# Designing a minibinder against a bacterial bleomycin resistance protein

Target sequence: MDNWAVLVPELVVRDIKKSIYFWCEIIGFNIRYDRPEQGFAYLDREGAQIMLEQYQGKDDHWLTAPFGKTLGNGVNFQIEVTEVAPILARLEQANWPLFQPCADVWHRANEIEIGLRQCLVQDPDGYLLRLAQNIGKRAIID

Starting binder sequence: SPFDLEIVHKGQVILFRHRHSRILARLAQAGGEDREALRKELRANLQSGRDYLAEFRREYAAALAAQ

Predicted starting complex, target first:
């Protein structure tokens, strides 16, 4: 079950300890391995996989623009979860604000609509996470 | 801020726990000479945790006093 994903985002972060708290404690990722001497961690949650790399001011971070105050503008990560409620409870307990509150949305997929209960939250550096719980399918009627 | 220090602290605890678990898993598989090196690593990791906690307590107290 612990296969390596074929697409694994690597997030440059300001403080990997804050990122670990968010992604592991609140969202529920586990550390698959880390390289503390490099400020690096590889995280996995039910097959969703990301890498965290702490910014150290060197050119080897592959930044496409100057390191900014808010990171990841224009990107969001959709992660399917069985239920959003346990994660929302941990966010509330941590006093962690949502970017967008939980709402049900329906998206066209060929001849049907797929229902998602989704909420949006930013990690400590501004990376936008979209938590998505599948709430079913319905037919499109002409 | 004290909120920022708390978040950093919780993340650091997760990292120390991860390191601790990895060392224990390696000890369970180790034979002979490797076992003593791993016990040394375990002691070093525990000491790092204690040193971190002492530093965190000083930093957190200072942050509260500055509010």
């Amino acid at each position: 079950m612990d296969n390596w994903a074929v697409l694994v985002p690597e997030l440059v972060v300001r403080d990997i300890k804050k990122s670990i708290y968010f992604w592991c404690e609140i969202i529920g990722f586990n550390i698959r391995y880390d390289r503390p001497e490099q400020g690096f961690a590889y995280l996995d949650r039910e097959g969703a996989q990301i890498m965290l790399e702490q910014y150290q001011g060197k050119d080897d971070h592959w930044l496409t623009a100057p390191f900014g105050k808010t990171l990841g503008n224009g990107v969001n990560f959709q992660i399917e979860v069985t239920e959003v409620a346990p994660i929302l409870a941990r966010l509330e307990q941590a006093n962690w604000p949502l970017f967008q509150p939980c709402a049900d949305v329906w998206h066209r997929a060929n001849e049907i609509e797929i229902g998602l209960r989704q909420c949006l939250v930013q990690d400590p550096d501004g990376y936008l996470l979209r938590l998505a719980q599948n709430i079913g399918k319905r037919a499109i009627i002409d | 801020s004290p909120f920022d220090l708390e978040i950093v602290h919780k993340g650091q605890v997760i990292l120390f726990r991860h390191r601790h678990s990895r060392i224990l898993a390696r000890l369970a598989q180790a034979g002979g000479e490797d076992r003593e090196a791993l016990r040394k690593e375990l002691r070093a990791n525990l000491q790092s945790g204690r040193d971190y906690l002492a530093e965190f307590r000083r930093e957190y107290a200072a942050a509260l006093a500055a509010q």

All structures and binding effects described here were computed, and none was measured.

## Round 1: p.Phe16Leu and p.His18Gln

In the binder's first helix, His18 rested against Ile31 on a target strand, while Phe16 had no lasting contact. The predicted affinity was essentially unaltered, and the starting sequence remained the working design. Gln18 kept the contact and hydrogen-bonded to the backbone of target Ile31, as did binder Arg22, while binder Leu15 reached target Ile31 and Asp34. These additions brought no evident benefit.

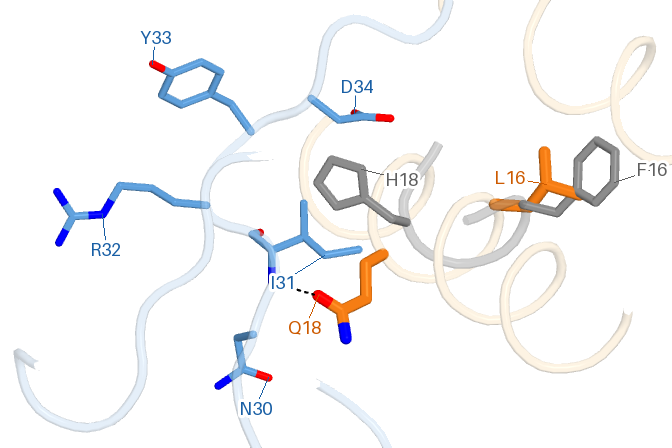
Changes p.His18Gln and p.Phe16Leu with target Ile31 to Asp34, showing old side chains in gray, new ones in orange and target residues in blue. Only one of the repeated predictions is pictured each time, with dashes for its possible hydrogen bonds; the text follows the consensus of the predictions, so the two can differ.

## Round 2: p.Leu15Met and p.Arg22Met

Binder Leu15 lay against Ile20 on a target helix, and binder Arg22 had no regular partner. The changes gave an equivalent predicted binder and were not kept. Met15 touched target Ile20 and Pro36, suggesting that another sizeable hydrophobic residue could stand in for leucine. Met22 formed no lasting contact.

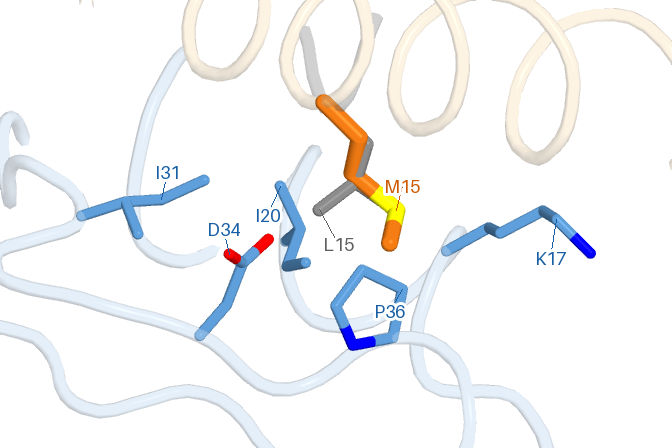
Change p.Leu15Met with target Lys17, Ile20 and Pro36.

## Round 3: p.Asp4Glu, p.Ile7Val, p.Ile14Tyr and p.Arg19Gly

Binder Asp4 formed a salt bridge with target Lys18. Along the same helix, Ile7 touched target Lys18, Tyr21 and Trp96, Ile14 met target Ile20, Cys24 and Glu25, and Arg19 met target Pro36.

This variant was predicted to bind far more weakly than the working design and was discarded. It could not be placed reliably on the target. Resizing the isoleucines may have spoiled the fit, and glycine may have loosened the helix, but these effects were inseparable.

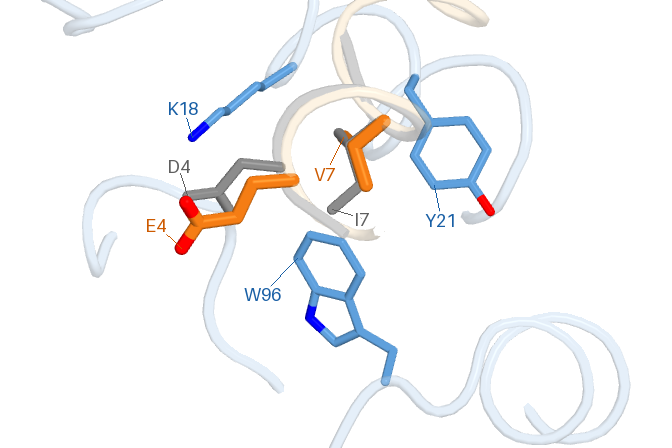
Changes p.Ile7Val and p.Asp4Glu, overlaid on the earlier pose, with target Lys18, Tyr21 and Trp96.

## Round 4: p.Gln12Met and p.Arg22Pro

Binder Gln12 leaned on target Lys17, whereas binder Arg22 lacked a stable contact. The mutant was expected to bind less avidly and was dropped. Met12 still touched target Lys17, so the contacts did not explain the loss. A plausible cause was Pro22, which lacked the backbone amide hydrogen that helps hold a helix together.

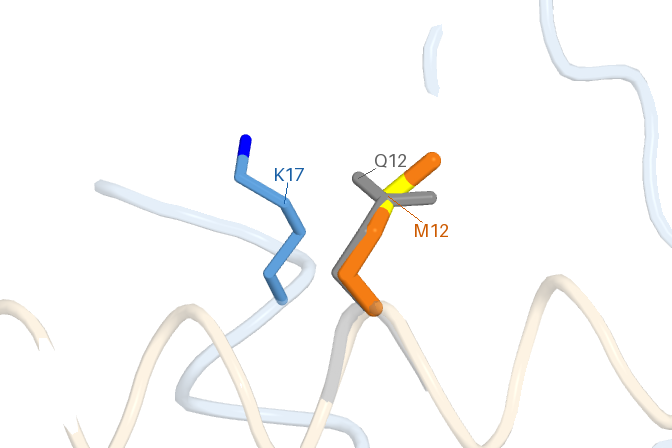
Change p.Gln12Met beside target Lys17.

## Round 5: p.Gln12Tyr and p.Ala25Glu

Binder Gln12, the neighbor of target Lys17, was replaced along with Ala25, which had no target partner. The prediction was enhanced binding, and this became the working design. Tyr12 lay against target Lys17, while binder Glu25 stayed unengaged. An aromatic ring may have suited the long hydrocarbon stem of lysine, although neither change was tested alone.

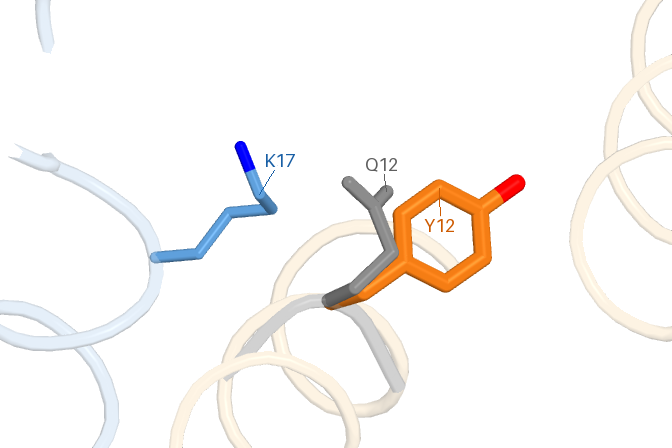
Change p.Gln12Tyr beside target Lys17.

## Round 6: p.Ile7Trp, p.Gly11Leu, p.Tyr12Glu and p.Arg19Tyr

In the working design, Ile7 touched target Lys18 and Tyr21, Gly11 grazed target Lys17, Ile20 and Tyr21, and Tyr12 met target Lys17. Binder Arg19 touched target Pro36 and now formed a salt bridge with target Asp34.

Predicted affinity was severely compromised, and the changes were rejected. No dependable binding geometry emerged. Bulky residues at binder positions 7 and 11 may have pushed the helices apart, though losing the tyrosine or arginine could also have mattered.

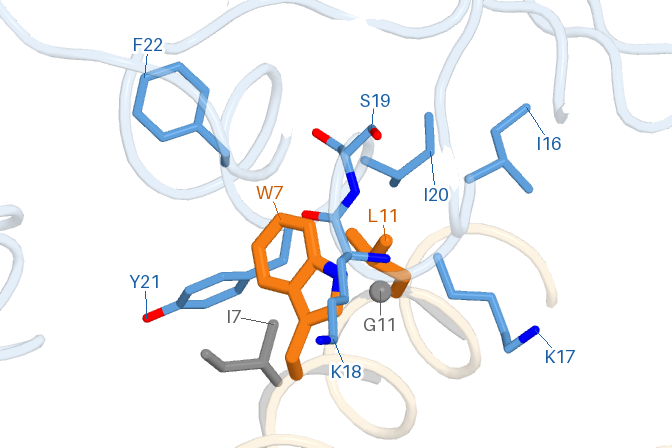
Changes p.Ile7Trp and p.Gly11Leu, overlaid on the earlier pose, with target Lys17, Lys18, Ile20 and Tyr21.

## Round 7: p.Leu15Val and p.His18Met

Binder Leu15 contacted target Lys17 and Ile20, and binder His18 contacted target Ile31. Relative to the working design, the pair made a far poorer predicted binder and was set aside. Its position on the target was uncertain. Valine, shorter than leucine and less favorable in helices, may have fitted poorly, but methionine could have shared the blame.

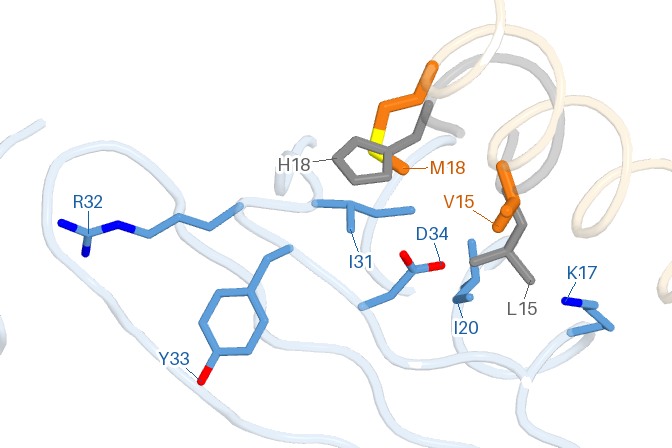
Changes p.Leu15Val and p.His18Met with target Lys17, Ile20 and Ile31.

## Round 8: p.Tyr12Leu and p.His18Tyr

Binder Tyr12 and His18 sat against target Lys17 and Ile31, respectively. This variant was computed to bind more weakly and was not adopted. Leu12 still met target Lys17, while Tyr18 touched target Ile31 and Asp34 and hydrogen-bonded to the backbone of target Arg32. Losing the ring at position 12 may have outweighed those new interactions.

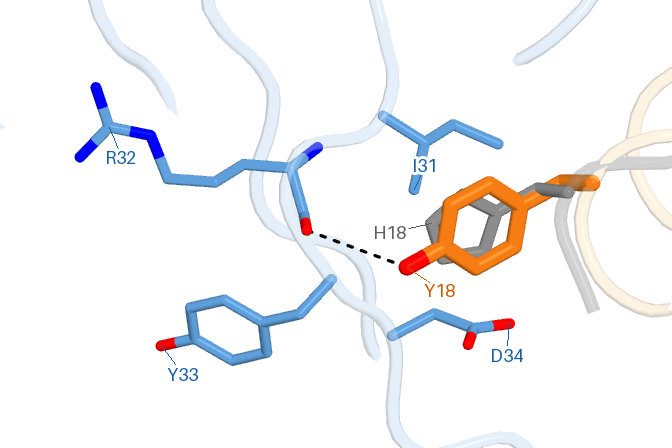
Change p.His18Tyr with target Ile31, Arg32, Tyr33 and Asp34.

## Round 9: p.Phe3Gln and p.Arg57Glu

Binder Phe3 only brushed target Ala94, and Arg57, in the binder's second helix, had no target partner. The mutant was expected to bind much like the working design, which stayed in place. Neither new residue engaged the target, and binder Val8 lost touch with target Lys18. The phenylalanine had apparently contributed little.

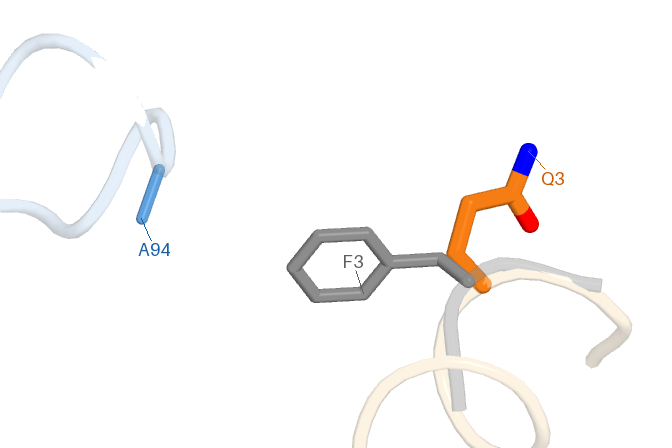
Change p.Phe3Gln with target Ala94.

## Round 10: p.Tyr12Lys, p.Ile14Val, p.Leu15Ala and p.His18Phe

On the binder, Tyr12 met target Lys17, Ile14 met target Ile20 and Cys24, Leu15 met target Lys17 and Ile20, and His18 met target Ile31. The prediction was greatly reduced binding, so none of the changes was kept. The modelled complex was too uncertain to assign contacts. Possible causes included thinner hydrophobic cover over target Ile20 and repulsion between binder Lys12 and target Lys17.

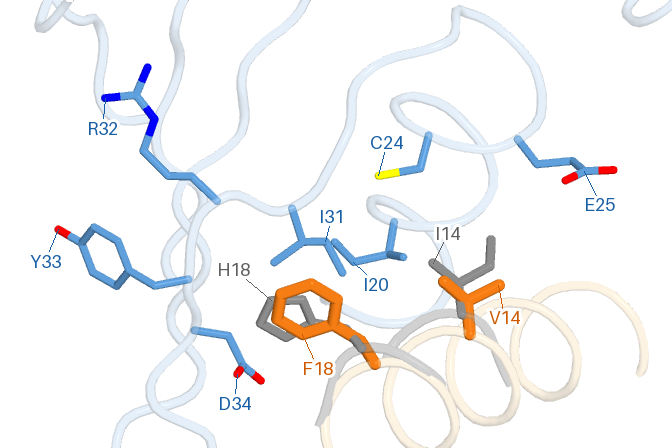
Changes p.Ile14Val and p.His18Phe, overlaid on the earlier pose, with target Ile20, Cys24 and Ile31.

## Round 11: p.Phe3Met and p.Leu15Glu

Binder Phe3 skimmed target Ala94, while binder Leu15 rested on target Lys17 and Ile20. Computed affinity was heavily compromised, and the pair was discarded.

Met3 made no lasting contact. Glu15 kept leucine's neighbors and gained a salt bridge to target Lys17, but binder Arg19 lost both its bridge to target Asp34 and its contact with target Pro36. The new ion pair probably could not repay those losses and the cost of placing a charge against hydrophobic target Ile20.

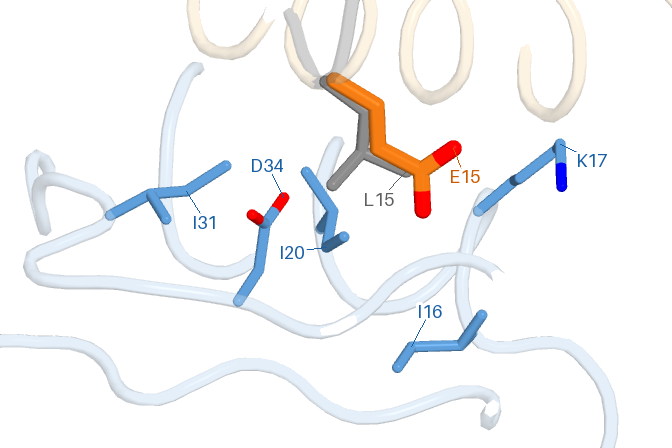
Change p.Leu15Glu with target Lys17, Ile20 and Asp34.

## Round 12: p.Phe3Arg and p.His18Tyr

Binder Phe3 scarcely reached target Ala94, and binder His18 touched only target Ile31. The changes made a better predicted binder, which became the working design.

Arg3 hydrogen-bonded to the backbone of target Ala94 and Asn95. Tyr18 spread over target Ile31, Tyr33 and Asp34 and bonded to the backbone of target Arg32. Both may have helped by anchoring separate parts of the helix. Unlike in round 8, binder Tyr12 was retained, which suggested that Tyr18 had not caused that earlier loss.

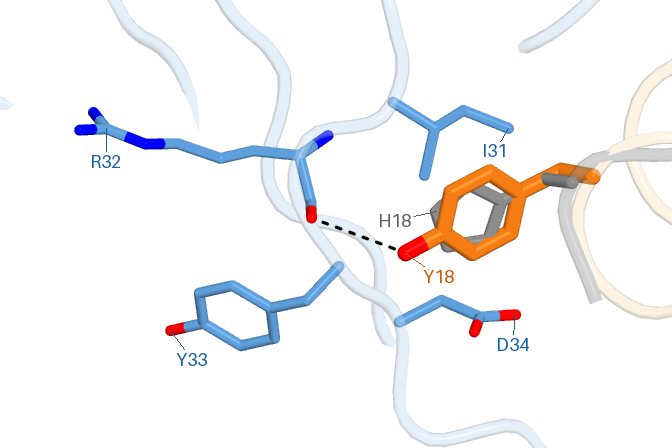
Change p.His18Tyr beside target residues Ile31 to Asp34.

## Round 13: p.Ser1Asn and p.Val8Glu

Binder Val8 lay against target Lys17 and Lys18, while Ser1, at the binder's tip, had no partner. This variant was predicted to bind about as strongly as the working design and was not kept. Asn1 stayed unengaged, and Glu8 touched both lysines but approached the negative charge of target Asp15. Attraction and repulsion may have roughly cancelled.

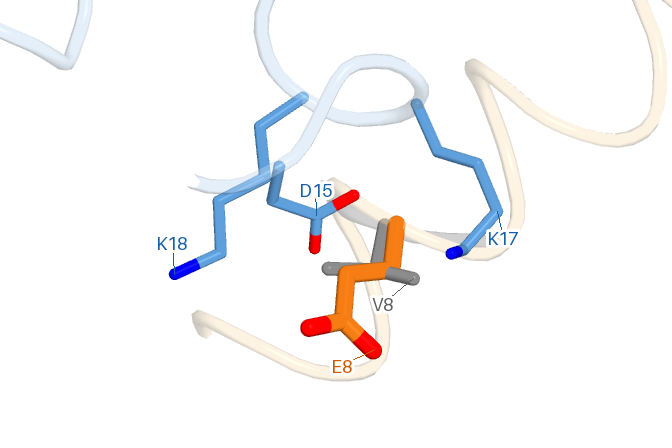
Change p.Val8Glu with target Asp15, Lys17 and Lys18.

## Round 14: p.Ser1Asn, p.Val8Ser, p.Gln29Glu and p.Asn45His

Of these binder residues, only Val8 consistently touched the target, at Lys17 and Lys18. The mutant was expected to bind more avidly, and all four changes entered the working design.

Ser8 hydrogen-bonded to target Asp15 and still touched target Lys17. Binder Ile7 regained target Trp96, while binder Tyr18 lost target Tyr33. A small hydroxyl plausibly suited the aspartate, although the other three changes, still without contacts, could have helped indirectly.

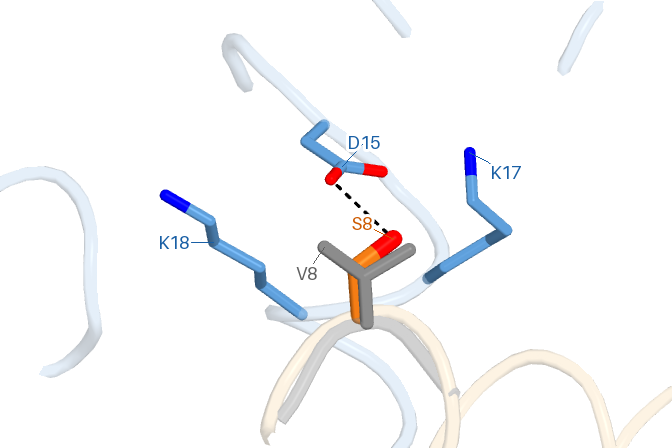
Change p.Val8Ser with target Asp15, Lys17 and Lys18.

## Round 15: p.Leu15Asp and p.Tyr18Phe

Binder Leu15 rested on target Ile20, while binder Tyr18 touched target Ile31 and Asp34 and bonded to the target backbone at Arg32. Predicted affinity fell sharply, and the pair was rejected. No trustworthy arrangement of the complex was found. As in round 11, an acid beside target Ile20 was probably costly, and removing the tyrosine hydroxyl may have added to the damage.

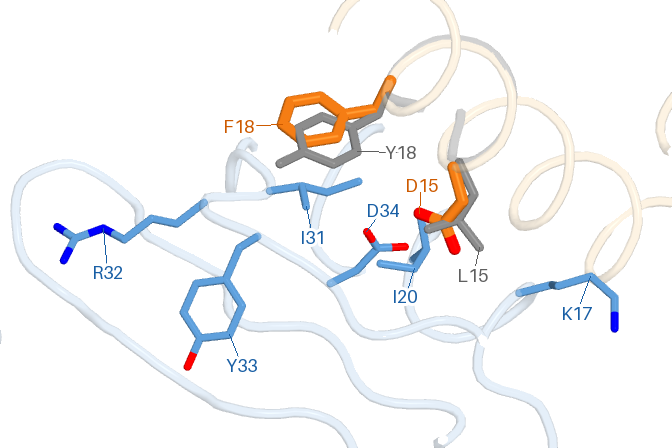
Changes p.Tyr18Phe and p.Leu15Asp, overlaid on the earlier pose, with target Ile20, Ile31 and Arg32.

## Round 16: p.Ser8Gln and p.Arg19Lys

Binder Ser8 bonded to target Asp15 and touched target Lys17, while binder Arg19 paired with target Asp34 and touched target Pro36. The changes made a poorer predicted binder and were dropped.

Gln8 preserved the hydrogen bond and also reached target Lys18, but Lys19 held no contact, and binder Ile7 lost target Trp96. Positive charge alone seemed insufficient at position 19, perhaps because lysine lacked arginine's reach and broad guanidinium group.

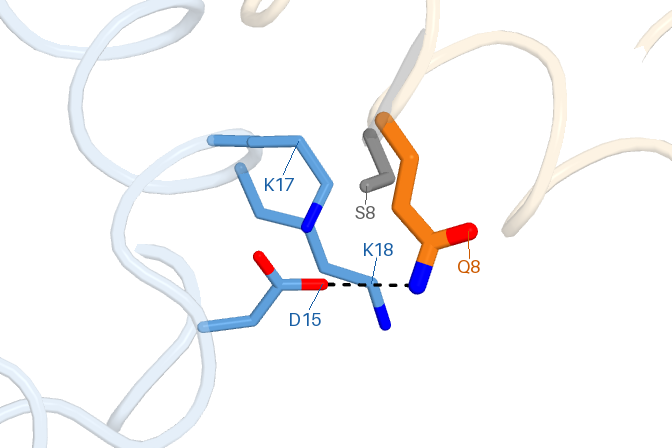
Change p.Ser8Gln with target Asp15, Lys17 and Lys18.

## Round 17: p.Arg3Met and p.Lys10Pro

Binder Arg3 bonded to the target backbone at Ala94 and Asn95, and binder Lys10 lay against target Tyr21. This variant was computed to bind far more weakly and was discarded. It had no reliable placement on the target. Proline likely disrupted the binding helix, and methionine's side chain could not have supplied arginine's hydrogen bonds.

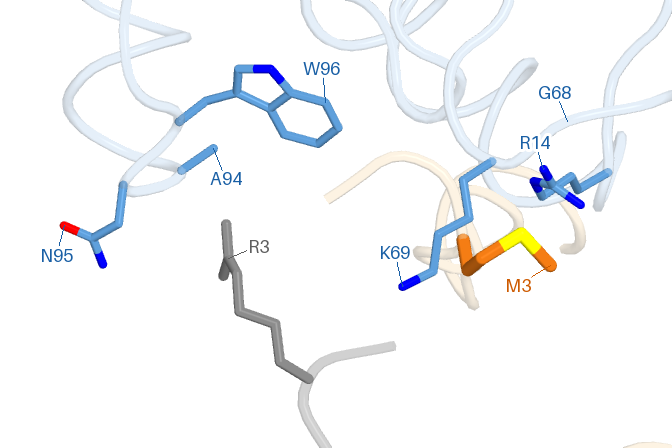
Change p.Arg3Met, overlaid on the earlier pose, with target Ala94, Asn95 and Trp96.

## Round 18: p.Ser8Ala and p.Tyr18Gln

Binder Ser8 and Tyr18 hydrogen-bonded to target Asp15 and the target backbone at Arg32, respectively. The mutant was expected to bind less avidly, so the working design stood.

Ala8 kept only the contact with target Lys17, and binder Ile7 again lost target Trp96. Gln18 touched target Ile31 and bonded to its backbone but did not reach target Asp34. Losing the serine hydroxyl, the broad ring or both probably accounted for the decline.

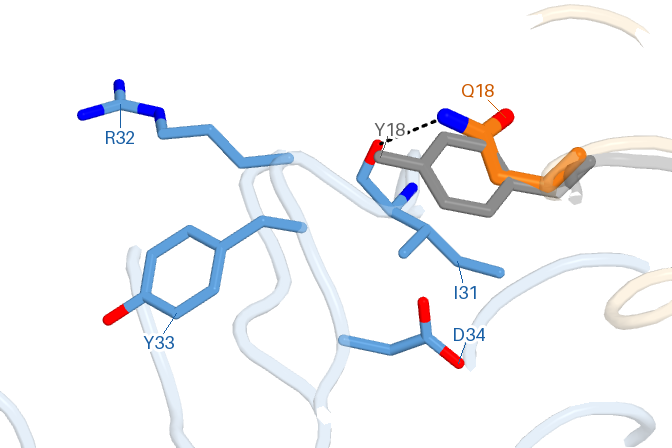
Change p.Tyr18Gln with target Ile31, Arg32 and Asp34.

## Round 19: p.Ser8Glu and p.Arg19Tyr

Binder Ser8 engaged target Asp15 and Lys17, and binder Arg19 engaged target Asp34 and Pro36. The prediction was greatly reduced binding, and the changes were not kept.

Glu8 formed a salt bridge with target Lys17 but sat near the like charge of target Asp15. Tyr19 found no partner, and binder Tyr18 lost its backbone bond to target Arg32. Because glutamate had been tolerated in place of valine in round 13, removing Arg19 seemed the larger problem, though losing serine may also have counted.

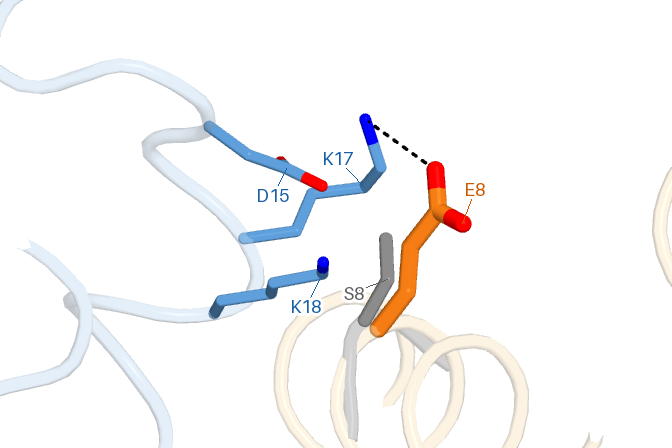
Change p.Ser8Glu with target Asp15, Lys17 and Lys18.

## The resulting design

The best design came from round 14 and was predicted to bind far better than the start, with a confidently modelled interface. It carried p.Ser1Asn, p.Phe3Arg, p.Val8Ser, p.Gln12Tyr, p.His18Tyr, p.Ala25Glu, p.Gln29Glu and p.Asn45His.

Final binder sequence: NPRDLEISHKGYVILFRYRHSRILERLAEAGGEDREALRKELRAHLQSGRDYLAEFRREYAAALAAQ

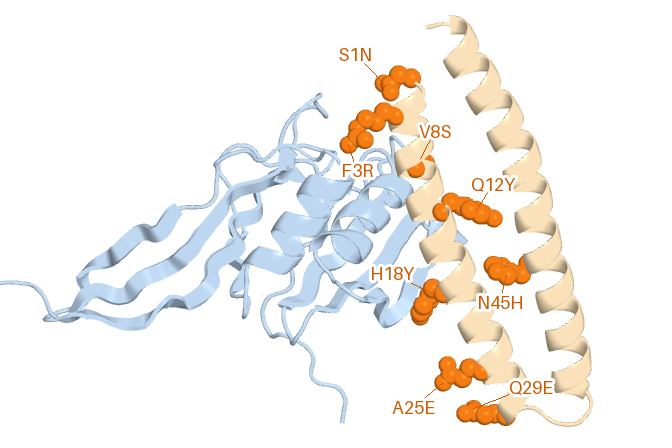
The whole final complex, with the target in pale blue, the binder in pale orange and side chains that differ from the start as orange spheres.

## What this target wanted from a binder

The binder's first helix carried the interface. The predictions favored keeping a hydrophobic center, with Ile7 against target Lys18, Tyr21 and Trp96, and with Ile14 and either Leu15 or Met15 against target Ile20. Binder Asp4 and Lys10 remained beside target Lys18 and Tyr21, respectively.

Around that center, the predictions favored arginine at position 3 for the target backbone at Ala94 and Asn95, and a small hydrogen-bond donor at 8 for target Asp15. They also favored tyrosine at 12 against target Lys17, tyrosine at 18 along the target strand, and arginine at 19 for target Asp34.

They argued against proline within this helix, acidic or smaller residues at 15, added bulk at 7 and 11, and replacing Arg19. Since every round combined changes, these preferences remained inferences, and a new hydrogen bond or salt bridge did not guarantee better predicted binding.